The target is a C-type lectin domain-containing protein from Enterobius vermicularis.

Target sequence: KQQAANCSYPHISVPEIPACYFEVKETGNYSEVSNRCQEHGMHVASVLSKKENDFLLTFLMGKYGNSFEHFLGLTEQGTWEDGSPVSFINGSSRCNVALTRFGWKCRMYTEHSAICKRIKVD

Starting binder sequence: MDFTKEDVKNEENWEKFADTFTDLVERHFNFPGVLDLEKFKRNIRGADLEDRKIFLSDYLTLVEILQ

All structures here are modeled, and every effect on binding is a prediction drawn from them, not a measurement.

## Variant 1: D23E/L66F

Binder D23 lies in helix 2 and L66 ends helix 5. Neither has assignable contacts, since the starting design has no reliable pose. The predicted affinity conferred by D23E/L66F far exceeds that of the start, making this the current lead. F66 packs against target V14 and E16, while E23 makes no steady contact. The ring may anchor the helix end, though neither substitution is tested alone.

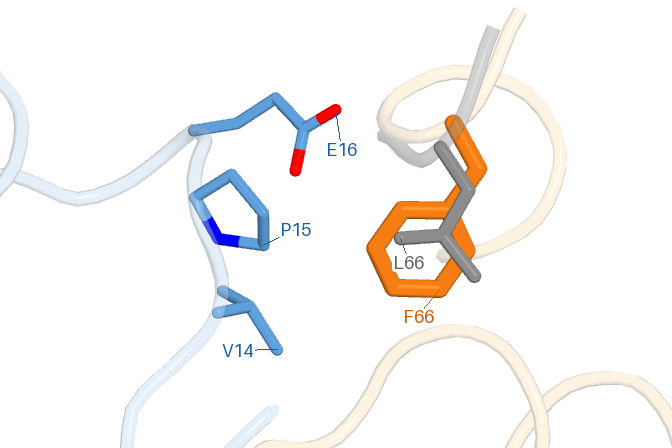
L66F beside target V14, P15 and E16, with the old side chain gray, the new one orange and target residues blue. Here and below, any dashes link polar atoms that lie close in one sampled model; the text counts only contacts that most of the models share.

## Variant 2: F55W

Binder F55, in helix 5, rests on target M61. F55W is predicted to be strongly stabilizing for binding and becomes the current lead. W55 covers both target M61 and G62, while binder D51 loses its contact with M61. The larger ring probably fills space left open by glycine's lack of a side chain.

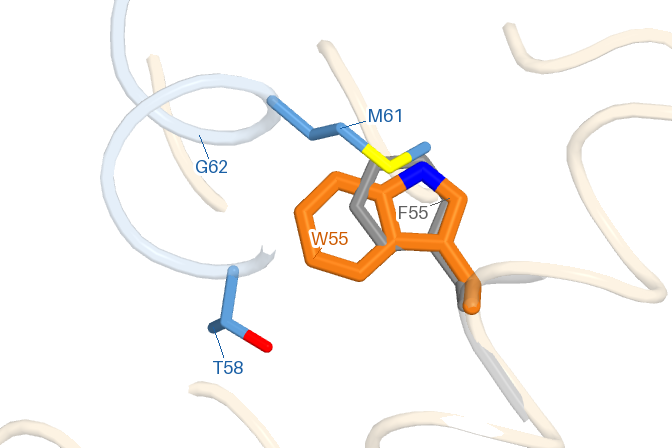
F55W with target T58, M61 and G62.

## Variant 3: L35V

Binder loop residue L35 touches target F59 and K63. Predicted affinity following L35V is maintained, and the current lead stays. V35 keeps F59 but loses K63, and binder E64 gains a salt bridge to target K51. A shorter hydrophobic side chain appears sufficient here.

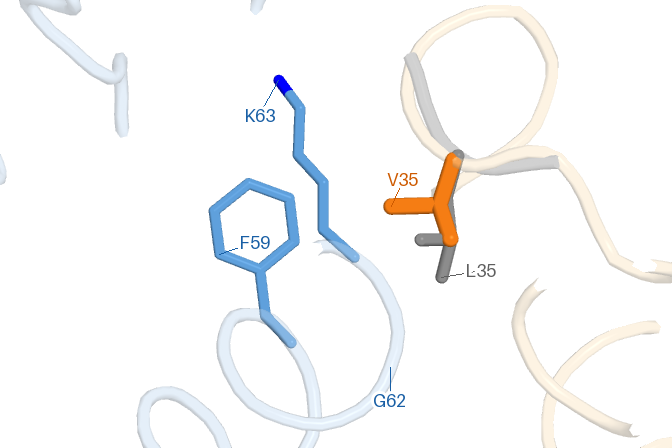
L35V with target F59, G62 and K63.

## Variant 4: L62Y/I65M

In binder helix 5, L62 packs against target D54, F55 and T58, and I65 against target E16 and K51. The L62Y/I65M variant's modeled binding underperforms the current lead, so it is dropped. Y62 retains only F55, whereas M65 keeps both partners. Tyrosine may fit the site poorly, though the two effects are not separated.

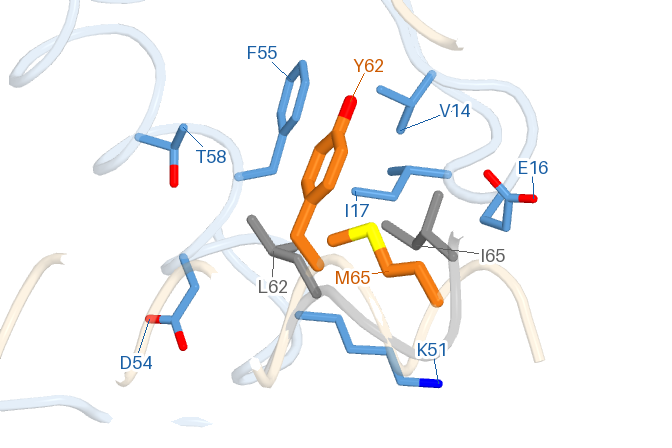
L62Y/I65M with target V14, E16, I17, K51, D54, F55 and T58.

## Variant 5: R27Q/F29E

Binder R27, in helix 2, has no steady target contact, while loop residue F29 lies against target V14 and F55. The predicted affinity conferred by R27Q/F29E trails far behind the current lead, and the pair is discarded. Neither new residue holds a contact. A carboxylate is a poor partner for this nonpolar patch, which is the likelier cause, although R27Q may contribute.

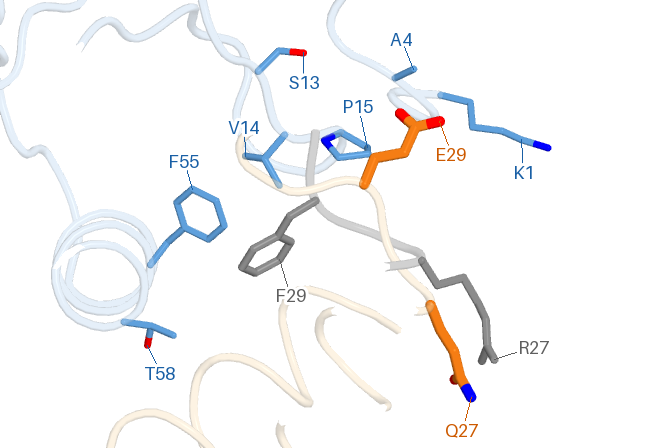
R27Q/F29E with target residues including V14, P15 and F55.

## Variant 6: D58N/I65R

In binder helix 5, D58 hydrogen-bonds to target T58 and touches L57 and the like-charged D54, while I65 packs on target E16 and K51. The computed verdict on D58N/I65R is neutral for binding, leaving the current lead unchanged. N58 keeps only the hydrogen bond, and R65 merely grazes E16 and K51. Relief of repulsion could be offsetting lost packing, or both effects could be small.

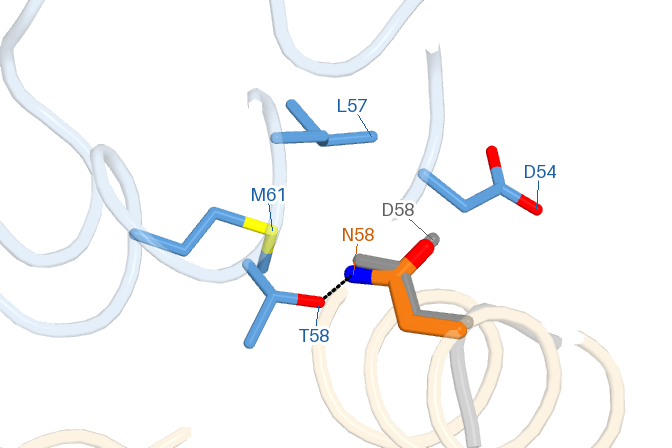
D58N with target D54, L57, T58 and M61.

## Variant 7: F40H/D51Y

Binder F40, in helix 4, packs against target T58 and G62, and binder D51, in helix 5, forms a salt bridge with target R101. Predicted affinity following F40H/D51Y decreases sharply, and both are rejected. No reliable pose remains. Making a packing ring more polar and removing an ion pair are both plausible causes.

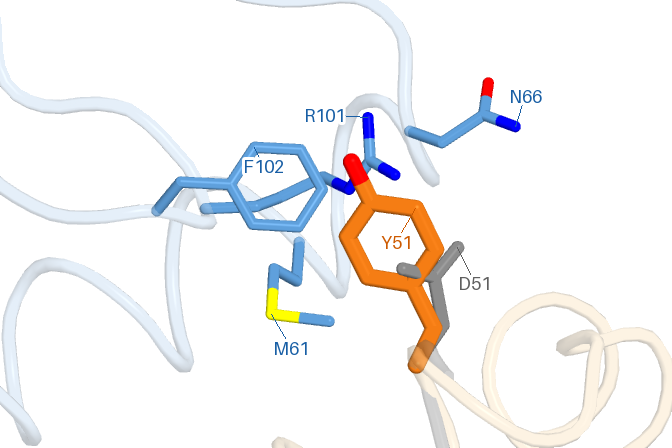
D51Y laid onto the earlier design's pose, with target M61, N66, R101 and F102.

## Variant 8: F29T/I65M

Binder F29 touches target V14 and F55, and binder I65 touches target E16 and K51. The F29T/I65M variant's modeled binding outperforms the current lead, which it replaces. T29 keeps both contacts, and M65 extends its packing to target V14 and I17. Binder N30 now touches target I12 and hydrogen-bonds to the backbone of H11 and S13.

The smaller threonine may let its neighbor approach the target loop, while flexible methionine reaches more nonpolar surface. Neither can take sole credit. The presence of I65M here does add to the suspicion on L62Y in variant 4.

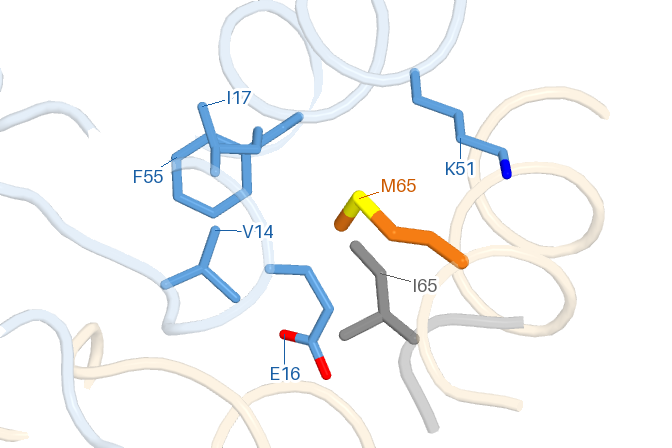
I65M with target V14, E16, I17, K51 and F55.

## Variant 9: T61V

Binder T61, in helix 5, touches target K51 and D54 and hydrogen-bonds to D54. The predicted affinity conferred by T61V roughly equals that of the current lead, which is retained. V61 loses the hydrogen bond but keeps the packing and adds target K50. The hydroxyl seems dispensable when a similarly shaped side chain takes its place.

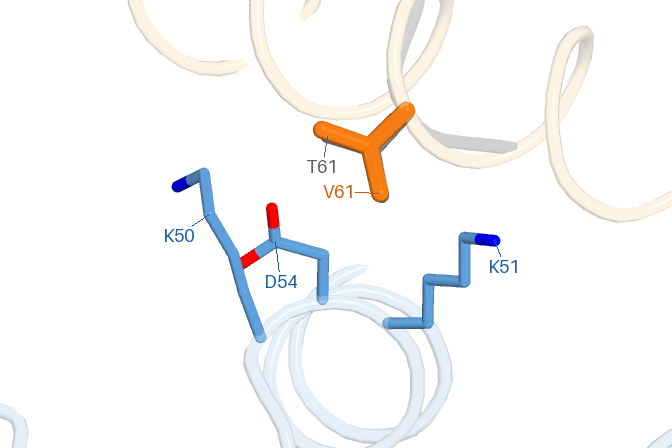
T61V with target K50, K51 and D54.

## Variant 10: F31V/W55F

Binder F31, in helix 3, sits among target I12, F55, T58 and F59, while binder W55 covers target M61 and G62. F31V/W55F is predicted to be strongly destabilizing for binding and is dropped. V31 loses target F55 and T58, and binder F55 loses G62. New contacts elsewhere apparently cannot compensate. The reversal at binder position 55 is expected to hurt, given variant 2, so the cost of F31V itself is uncertain.

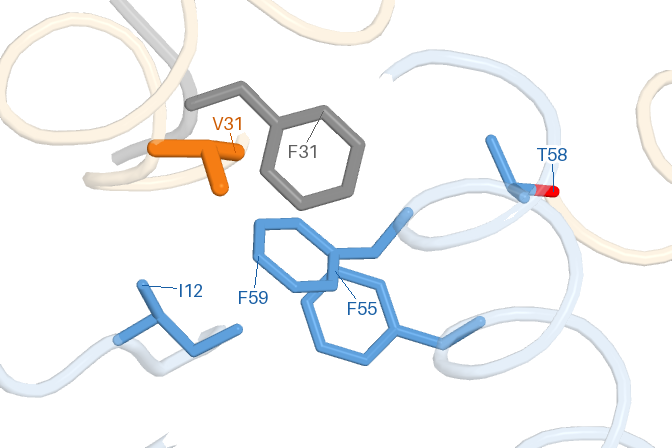
F31V with target I12, F55, T58 and F59.

## Variant 11: K39E/E50A

Binder K39, in helix 4, hydrogen-bonds to the backbone of target K63, while E50, in helix 5, has no steady contact. Predicted affinity following K39E/E50A holds level, and the current lead stands. E39 only brushes target G62 and K63, and A50 makes no steady contact. The lysine's hydrogen bond seems to contribute little.

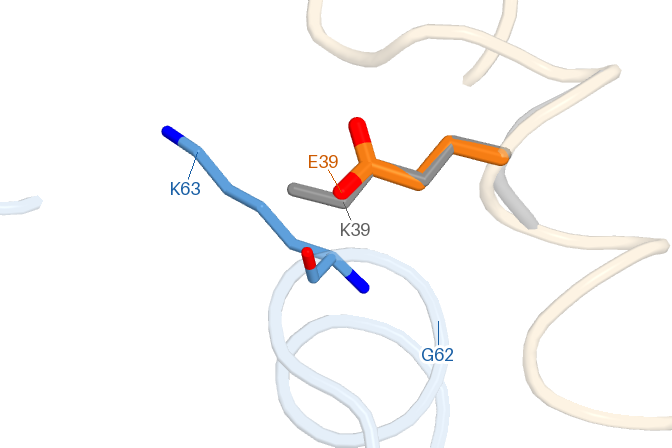
K39E with target G62 and K63.

## Variant 12: N30Q/W55F

Binder N30, in helix 3, hydrogen-bonds to target H11 and S13 and packs on I12 and S13. Binder W55 lies over target M61 and G62. In the prediction, N30Q/W55F underperforms the current lead and is set aside.

Q30 keeps bonds to S13 but loses H11 and I12. Binder T29 loses its packing, and binder F31 shifts from target I12 toward C7, S8 and Y9. The longer amide may displace this segment. Binder F55 keeps both partners here, but its smaller ring could still account for the decline.

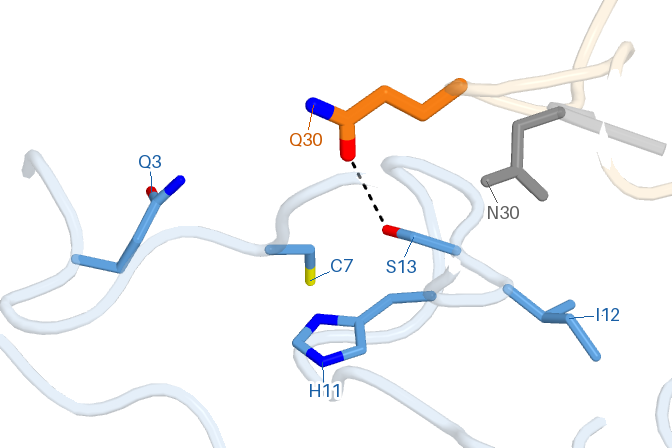
N30Q with target Q3, C7, H11, I12 and S13.

## Variant 13: D58Q

Binder D58 touches target L57 and hydrogen-bonds to T58, close to the acidic D54. The predicted affinity conferred by D58Q matches that of the current lead, so it is not adopted. Q58 keeps those contacts and packs on target D54. Removing the charge brings no clear gain, suggesting that the repulsion is mild.

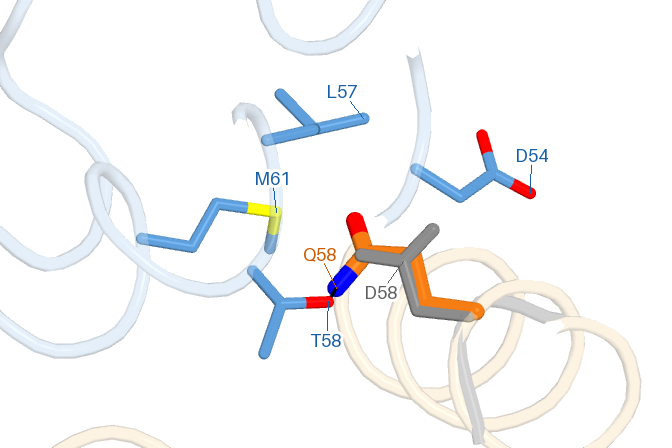
D58Q with target D54, L57, T58 and M61.

## Variant 14: N30H/S57T

Binder N30 lies along target H11, I12 and S13, while S57, in helix 5, grazes target K50 and D54. N30H/S57T is computed to be destabilizing for binding and is not kept. T57 remains peripheral. H30 keeps bonds to S13 and reaches target P15 but loses H11 and I12, and binder F31 loses target T58. Like glutamine, histidine probably cannot reproduce asparagine's fit, though neither is tested alone.

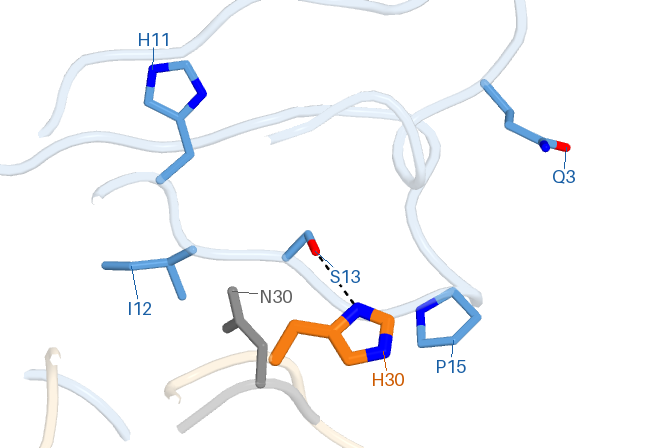
N30H with target Q3, H11, I12, S13 and P15.

## Variant 15: L62Q

Binder L62 packs against target F55 and T58. Predicted affinity following L62Q falls steeply, and leucine stays. The model no longer finds a dependable pose. An amide is probably costly to bury against this surface. Together with the tyrosine result, this points to a need for a nonpolar side chain of about leucine's size.

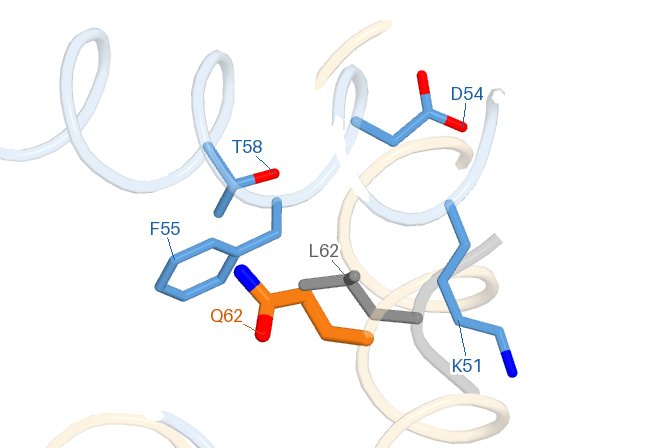
L62Q with target K51, D54, F55 and T58.

## Variant 16: V25A/E50Q

Binder V25, in helix 2, just reaches target T58, and binder E50 has no steady contact. The V25A/E50Q variant's modeled binding parallels the current lead, which remains in place. A25 loses its slight contact, while Q50 packs on target F102. Both positions appear marginal to the interface.

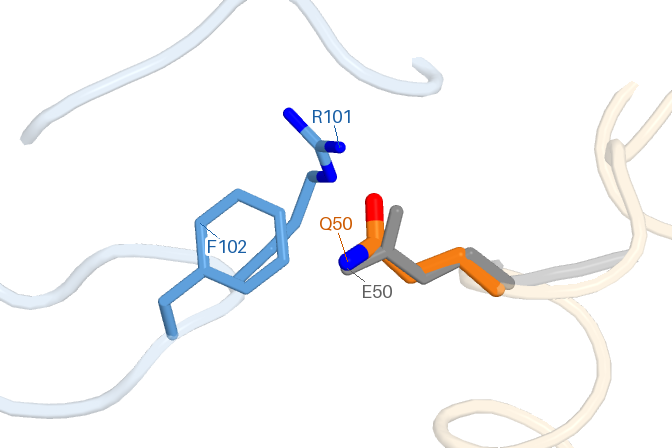
E50Q with target R101 and F102.

## Variant 17: F21Q/L35E

Binder F21, in helix 2, rests on target T58, and binder L35 on target F59. The predicted affinity conferred by F21Q/L35E falls far short of the current lead, and the pair is discarded. No trustworthy pose is found. Both substitutions make hydrophobic positions polar, which could disrupt the interface or the binder's own core. Their shares cannot be separated.

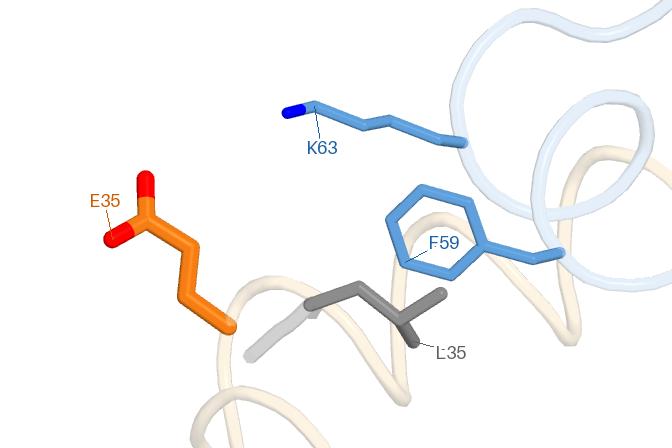
L35E laid onto the earlier design's pose, with target F59 and K63.

## Variant 18: D58H

Binder D58 sits near target D54, touching L57 and hydrogen-bonding to T58. The predicted effect of D58H is neutral for binding, so the current lead is unchanged. H58 packs on target D54 and L57 without the hydrogen bond, which therefore seems inessential.

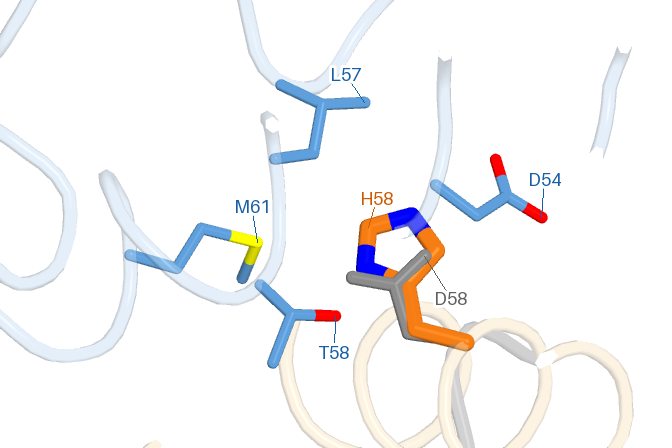
D58H with target D54, L57, T58 and M61.

## The resulting design

The best design is variant 8, carrying D23E/F29T/F55W/I65M/L66F. It has a confidently modeled interface and is predicted to bind far better than the start.

Final binder sequence: MDFTKEDVKNEENWEKFADTFTELVERHTNFPGVLDLEKFKRNIRGADLEDRKIWLSDYLTLVEMFQ

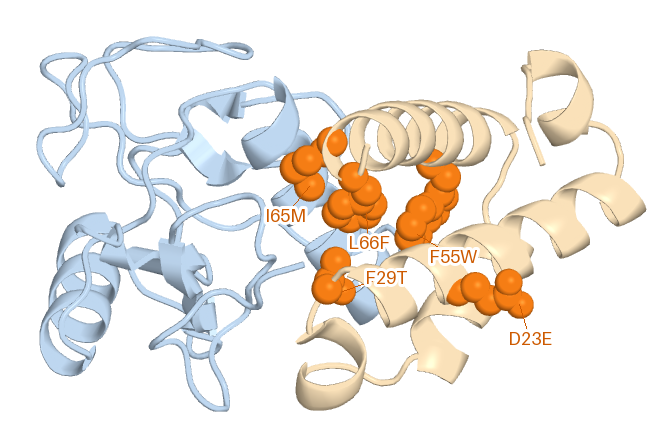
The final complex, with the target pale blue, the binder pale orange and side chains that differ from the start as orange spheres.

The predictions favor hydrophobic coverage of the target helix bearing F55, T58, F59, M61 and G62. The clearest preferences, each from a single substitution, are binder tryptophan at 55 over target M61 and G62, and binder leucine at 62 against target F55 and T58. Paired substitutions also support keeping binder F21, F31 and F40, a nonpolar residue at 35, and the D51 salt bridge to target R101.

Along the target loop from H11 to I17, the models favor binder T29 beside N30, whose short amide bonds to the target backbone, with M65 and F66 packing around target V14 and E16. Binder positions 25, 39, 50, 58 and 61 tolerate the substitutions tried, without predicted gain.

The changes to avoid, on these predictions, are polar or charged residues at the hydrophobic contacts, smaller side chains at binder 31 and 55, tyrosine at 62, glutamate at 29 and bulkier replacements for N30.